How does a small helical protein grip a surface where greasy side chains lie among exposed backbone groups and flexible, charged lysines? It has to cover the hydrocarbon without leaving the polar groups short of partners. That was the problem posed by this site on a DNA-binding protein from Bacillota.

The target sequence: MYKHILNLLDKGDIEYKSFKHEPVLDYKKAKKVRERFNFEGVESKSLFIKSKSGKYYVFVTVKGTRLDSKKMKKLLGEKVSIASGKELTEKTDCIPGCAAPFGYSKEITLIIDKNIFSYDKFVFSPAKPEITIEIRTKDIKKILDVSENKIIYY

The starting 64-residue minibinder: MTLEEAYEEALEEYFPNEELNEKADEAYEYFRPAYAMGEYGTPEEVIDDMKELYRDEIEDAFNN

Folding the sequences together gives this model.
């Protein structure tokens, strides 16, 4: 997944900052990394969800956003639930807790929270716990344009 | 409060039957490592998303 995310950034001609640090595998490590680098961008939050009919989605939003299940049901036409940790690993190559906002195989639909675009910069993990990437939020659309995934805006 | 403590309280209060217990357990397997890696700021934020994902099922159990 990491190489595919880098390929999307290159294919989209995206200018980005990359920060290498200790692996963020627990809450204390996450806090230390944030304090050391003092990231300017809004931090991403990704939920791997499945619909009642068995379709898989990644909901890409910002940290601190609460899921609105009624809005999601209206958007998708059916209820969703969280996918299991086993399903995440089997369907996506992500390790549990390290879901990226991009880089998924084409059968997975991306649900993009439009609220992301109210921020200037976007900070995310590229499916590696030791790397953090920062991009201009507006460049997310360029990434989506070169992605093969179906895109739904939330 | 730890995430485990918050989850145990939520399980008792919002997921009281076997079907809801199973859903909560599966969801917790997803959310626990997400919290550990910093996607959530507090245990309460995790519990709020879990409750929201199963809002209708919880309401049905509460009203019956």

The binder met the target with its second helix, its third helix and the loop between them. Every structure and every effect on binding described here was computed, and none was measured. Each trial made changes to the binder that ranked best at the time, the parent.

## Trial 1

With E39Q and L53F, predicted affinity was higher. The third-helix leucine had touched target L67, S81 and I82; phenylalanine also reached L47, I49 and V80, plausibly filling this hydrophobic patch better. In the loop, glutamine gave up contact with target K45, kept the hydrogen bond to the S46 backbone and added one to that of G97. Both changes were carried forward and share the credit.

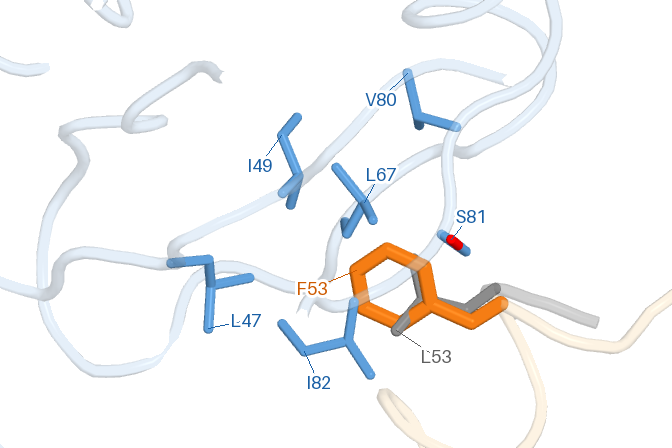
L53F beside target L47, I49, L67 and I82, with the old side chain gray, the new one orange and target residues blue. Here and below, any dashes link polar atoms that lie close in one sampled model; a bond that most other predictions lack is treated as absent in the text.

## Trial 2

Y40F, F53W and R55Q were predicted to diminish binding sharply. Tryptophan lost target L47, glutamine only grazed K70, and position 40 stayed against K45. Binder D49 also lost its hydrogen bond to the target's L67 backbone. Perhaps the larger ring fitted poorly.

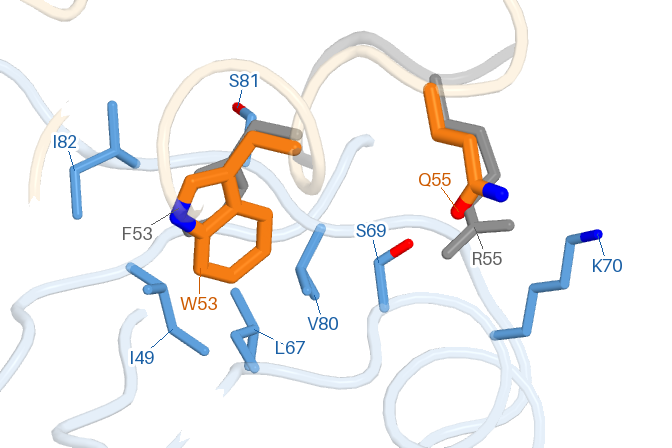
F53W and R55Q with target I49, L67, K70 and I82.

## Trial 3

A27M, A34V, Y35F and A36E, all in the second helix, brought a predicted gain. Methionine and valine made firm contact with target I82 and G97, respectively, which the alanines had hardly reached. Phenylalanine stayed against target Y27. Glutamate kept the backbone pairing with target D26 and Y27, adding contact with D26 and a hydrogen bond to the Y27 backbone. The longer side chains probably closed gaps, although binder F53 lost target L47. All four changes were kept.

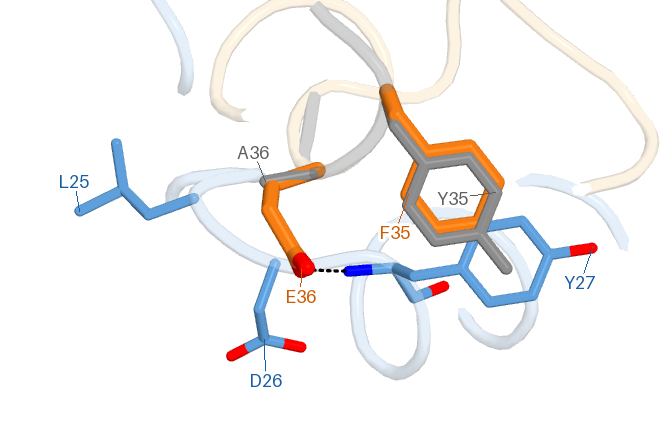
A36E and Y35F with target L25, D26 and Y27.

## Trial 4

E9K and T42S left predicted affinity about the same. Position 9, in the first helix, had no lasting target contact with either charge, and loop position 42 only brushed target Y27 before and after. The parent stayed.

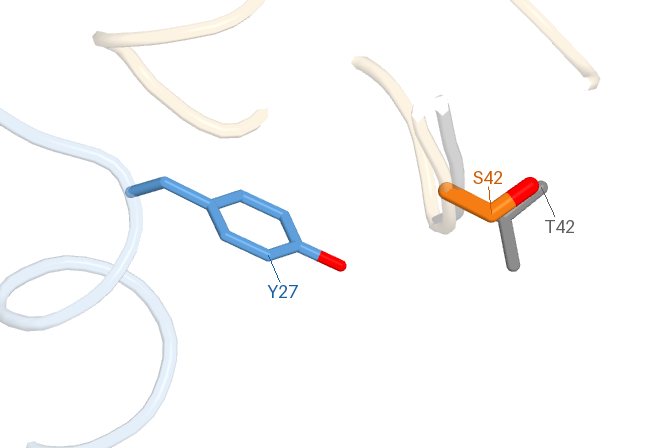
T42S beside target Y27.

## Trial 5

Y30V, M37N and Q39E produced a large predicted loss, and the variant could not be placed reliably. In the parent, Y30 had lain against target F48 and I82 and hydrogen-bonded to the F48 backbone, which valine's side chain cannot do. Binder M37 had covered target I95 and G97. Since the starting design had tolerated E39, the other changes are the likelier causes.

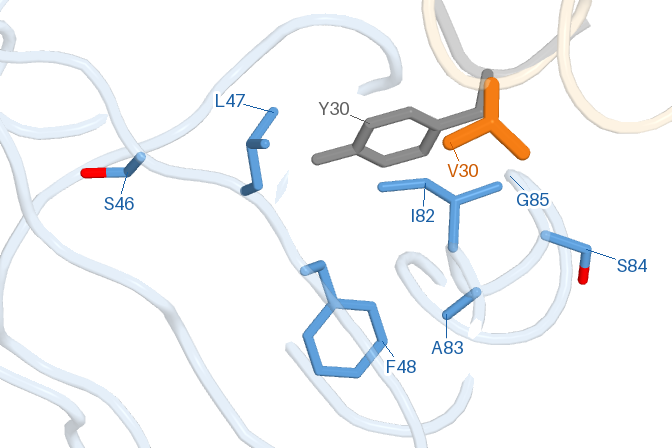
Y30V, overlaid on the parent's pose, with target L47, F48 and I82.

## Trial 6

P16I, T42S and F62L were predicted to boost binding, and all were carried forward. The contacts do not explain why. Loop position 16 and third-helix position 62 had no persistent target contact, and serine still only skimmed target Y27. An effect on the binder's own fold is possible.

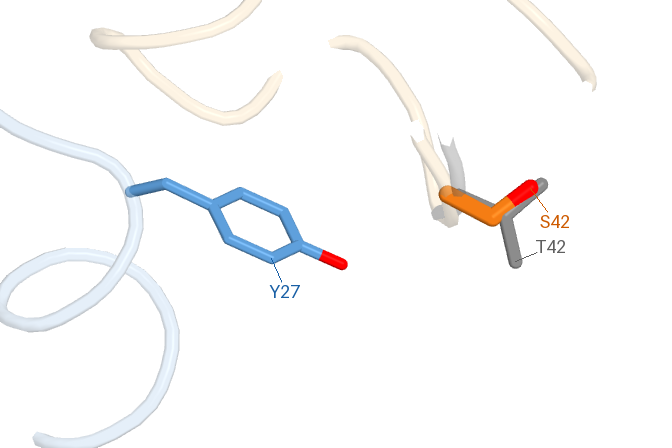
T42S next to target Y27.

## Trial 7

Predicted affinity was much lower with P33E and E52I. The second-helix proline had rested on target P96 and G97, which glutamate scarcely reached. In the third helix, isoleucine kept the hydrogen bond from its own backbone to target S69, but lost those made by the glutamate side chain. Binder D49 and F53 also lost contacts with target L67. Escaping the like charge of target D68 apparently did not compensate.

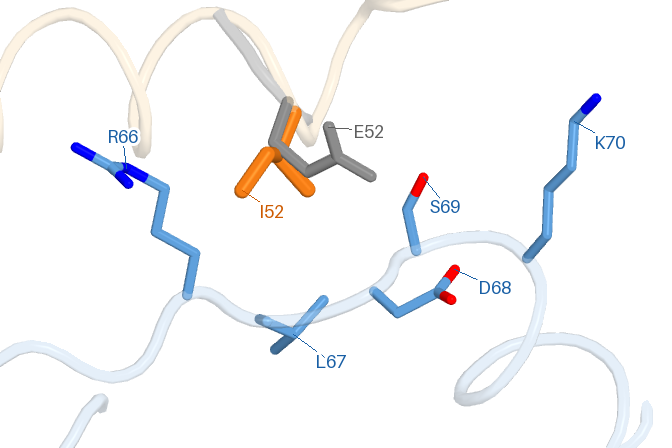
E52I with target R66, L67, D68 and S69.

## Trial 8

Y54M and E57Y were predicted to be very harmful. Neither new third-helix residue held a target contact. Y54 had been marginal, but E57 had formed a salt bridge with target K79, which neutral tyrosine cannot replace. Binder F53 also lost target V80.

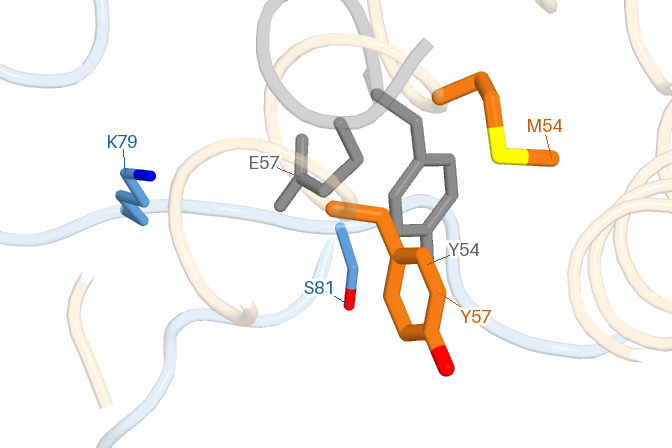
Y54M and E57Y with target K79 and S81.

## Trial 9

M37N, G38Y, Y40F and R55E gave a large predicted loss, with no dependable model of the complex. Besides removing the methionine that covered target I95 and G97, they replaced the loop glycine whose backbone hydrogen-bonded to target R34 and K63. Tyrosine may not suit so close an approach, though no single change can be blamed.

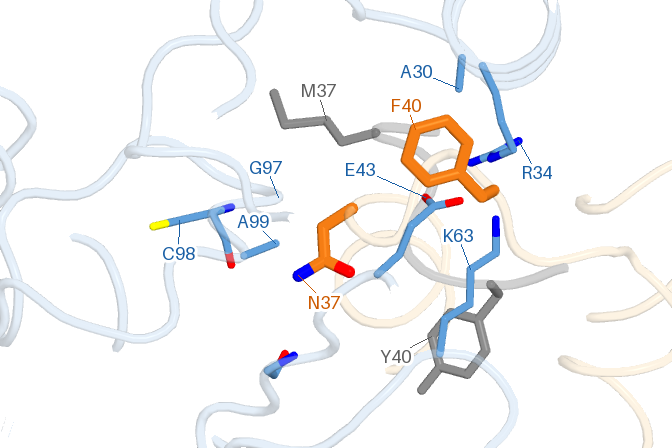
M37N and Y40F, superimposed on the parent's pose, with target R34, K63, G97 and A99.

## Trial 10

M27G, F35Y, E36A and F53L were predicted to weaken binding greatly. Glycine lost target I82, alanine lost D26 and Y27, and tyrosine moved from Y27 to P96 and G97. Leucine no longer reached target I49 or S81. Smaller side chains seem to have loosened both helices' hold.

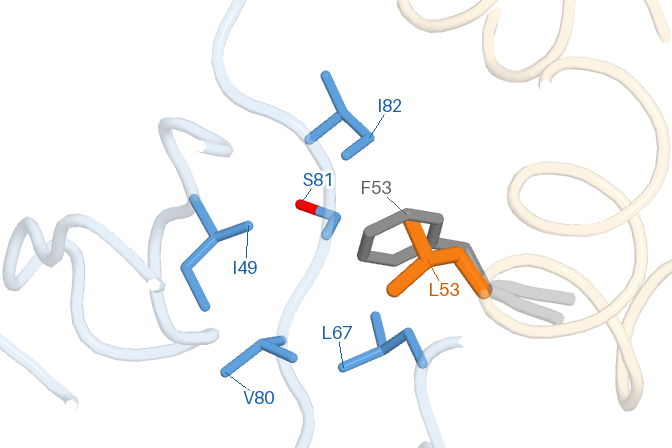
F53L with target I49, L67, V80, S81 and I82.

## Trial 11

With V34I and Y40F, predicted affinity was lower. The new residues still met target G97 and K45, respectively, but binder Q39 lost its hydrogen bond to the target's S46 backbone. An added methylene or a missing hydroxyl may have shifted the loop. A new salt bridge from binder E45 to target K45 did not offset the loss.

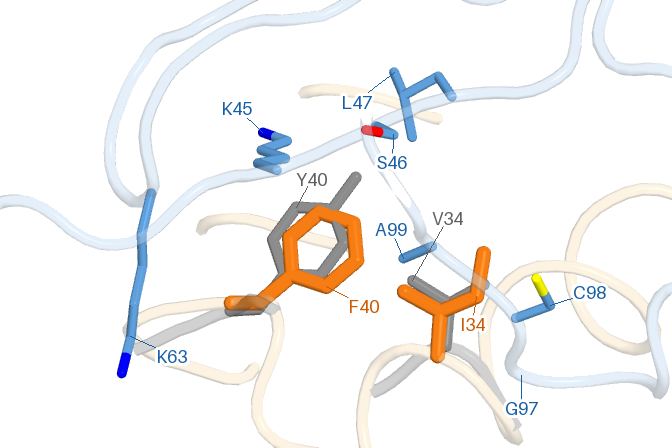
Y40F and V34I with target K45, S46 and G97.

## Trial 12

Y30R, F35M, G38Y and Q39N were predicted to diminish binding severely, and no trustworthy placement emerged. They removed the rings that had met target F48 and Y27, replaced the loop glycine and shortened the amide that had reached the target's S46 backbone. Any of these could have mattered.

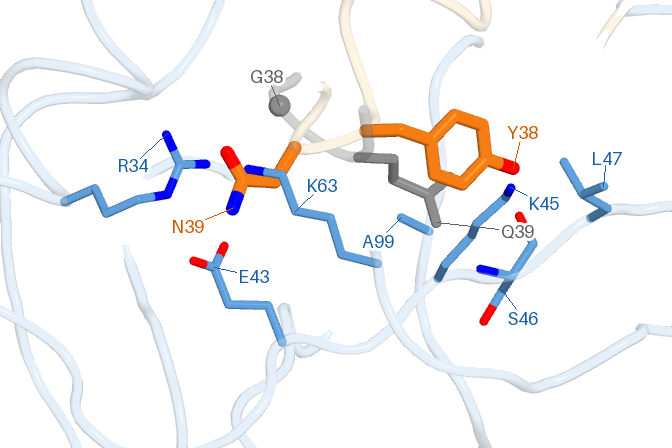
G38Y and Q39N, laid over the parent's pose, with target R34, S46 and K63.

## Trial 13

D49E and Y54F led to a predicted loss. Glutamate kept aspartate's salt bridge to target K45 and hydrogen bond to the L67 backbone, and added contact with L47 and R66. However, binder E52 lost its packing against target L67, and position 54 lost its faint contacts. The longer acid may have nudged the third helix.

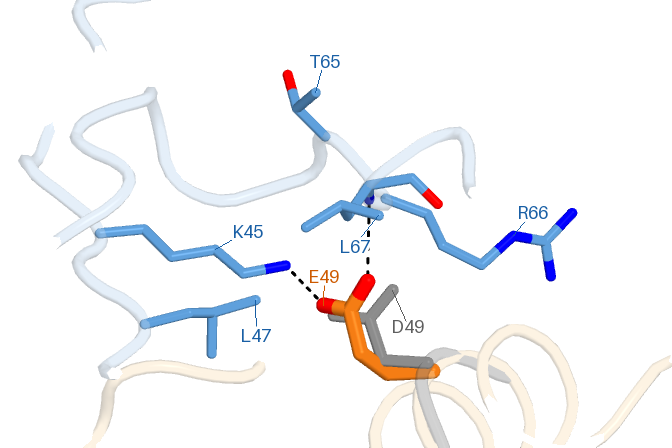
D49E with target K45, L47, R66 and L67.

## Trial 14

D48F and E52Q lowered predicted affinity steeply. Phenylalanine still touched target R66 but could not keep aspartate's salt bridge. Glutamine retained the backbone-involving hydrogen bonds with target S69, but lost the bond to its side chain and the packing against D68 and S69. This polar edge seems to favor carboxylates.

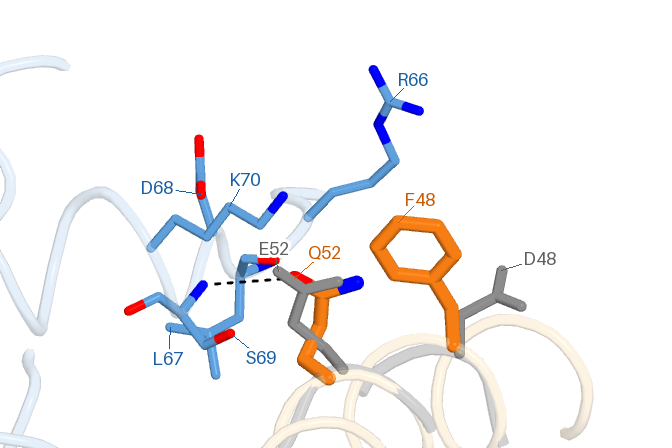
E52Q and D48F with target R66, D68 and S69.

## Trial 15

F31M and Y40H were predicted to be harmful. Methionine kept the second helix's contacts with target L47 and I82, and histidine added L47 to K45. Farther off, binder P33 lost target G97, and E36 lost its packing against D26 and a hydrogen bond to the Y27 backbone. The helix may have settled differently.

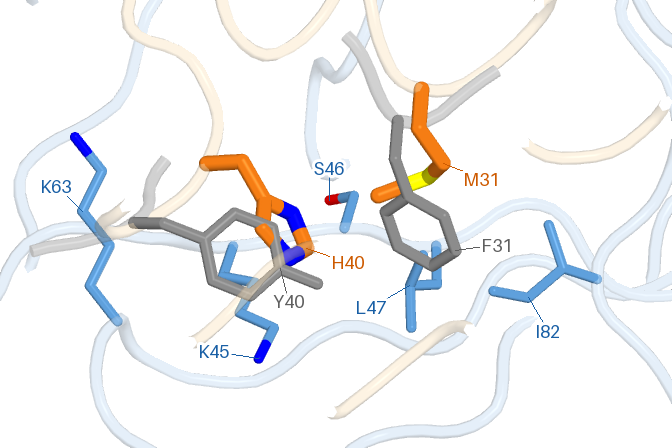
Y40H and F31M with target K45, L47 and I82.

## Trial 16

For F31L, F35W and Y40E, predicted affinity was far lower, and the binder's position was uncertain. The parent's rings had met target L47 and I82, Y27, and K45, respectively. An acid near that lysine looks attractive, but replacing all these rings together probably sacrificed too much fit.

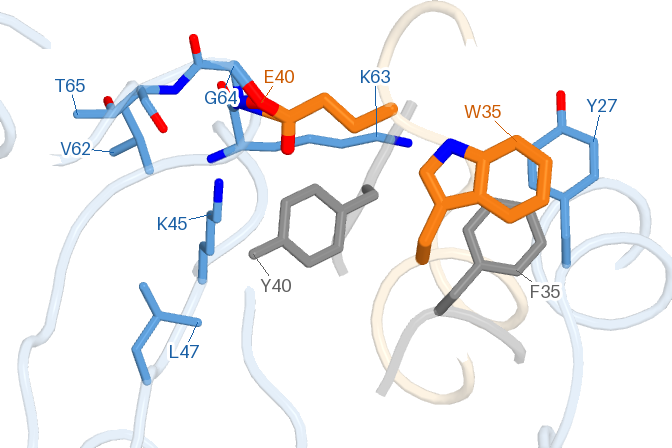
Y40E and F35W with target Y27, K45 and K63.

## Trial 17

Y40F, S42G, D49H and F53M caused a large predicted loss. Histidine replaced the salt bridge to target K45 with a hydrogen bond and lost the bond to the L67 backbone. Methionine missed target I49 and V80. Positions 40 and 42 kept their contacts, which points tentatively to the third helix.

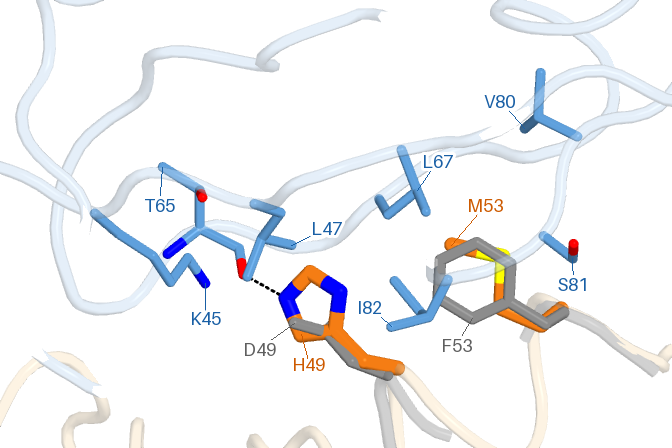
F53M and D49H with target K45, L67, V80 and I82.

## Trial 18

Y30L, E36D, M37L and E52A were predicted to be highly damaging, leaving no credible bound arrangement. Leucine lacks the hydroxyl that suited the target's F48 backbone, and alanine has no side-chain partner to offer S69. The shorter residues at 36 and 37 may also have fallen short of target Y27 and I95.

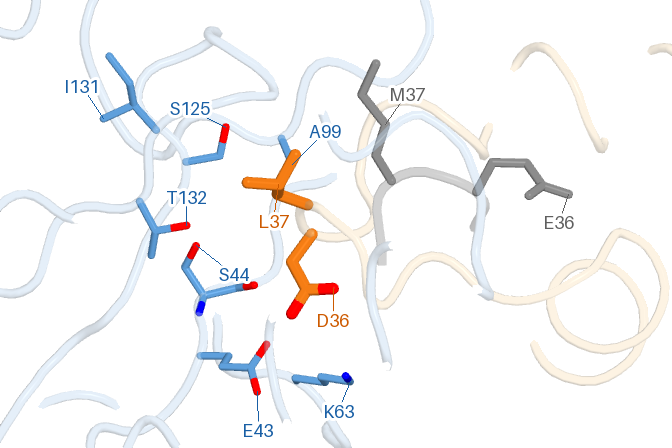
M37L and E36D, overlaid on the parent's pose, with target E43, K63 and A99.

## Trial 19

M27W and R55Y were predicted to reduce binding markedly. Tryptophan still met target I82, while tyrosine lost arginine's light contact with S69 and K70. Binder F53 lost target I49, and E52 lost its backbone hydrogen bond to target S69. The added bulk may have displaced the third helix.

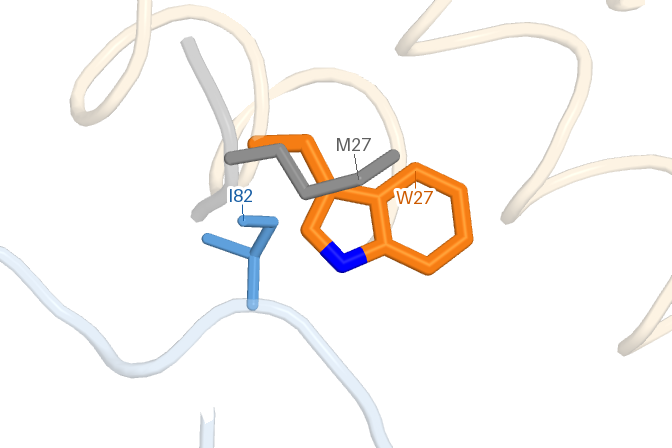
M27W beside target I82.

## What the predictions favor

The best design came from trial 6. It carried P16I, A27M, A34V, Y35F, A36E, E39Q, T42S, L53F and F62L, and had a confidently modelled interface and much higher predicted affinity than the start.

Its sequence: MTLEEAYEEALEEYFINEELNEKADEMYEYFRPVFEMGQYGSPEEVIDDMKEFYRDEIEDALNN

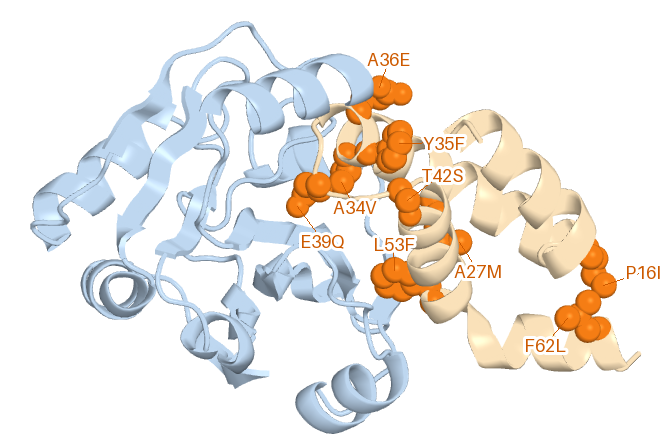
The final complex, with the target pale blue, the binder pale orange and side chains differing from the start as orange spheres.

Because changes came in groups, each preference is an inference. The predictions favor covering the target's hydrophobic patch, around L47, I49, L67, V80 and I82, with binder F53, F31 and M27. Binder Y30 adds both a ring and a hydrogen bond to the target's F48 backbone. Binder P33, V34 and M37 supply nonpolar cover for target I95 to G97, while F35 and E36 hold target Y27. In the loop, the favored residues are a compact G38, an amide at 39 for the target's S46 backbone, and tyrosine at 40.

Along the third helix, the predictions favor acids: binder D48, D49 and E57 for target R66, K45 and K79, and E52 for hydrogen bonds to target S69. They argue against removing those charges, replacing binder Y30, M37 or G38, putting tryptophan at 27, 35 or 53, or shrinking F53. Even conservative changes that kept their own contacts could come with losses elsewhere in the modelled interface.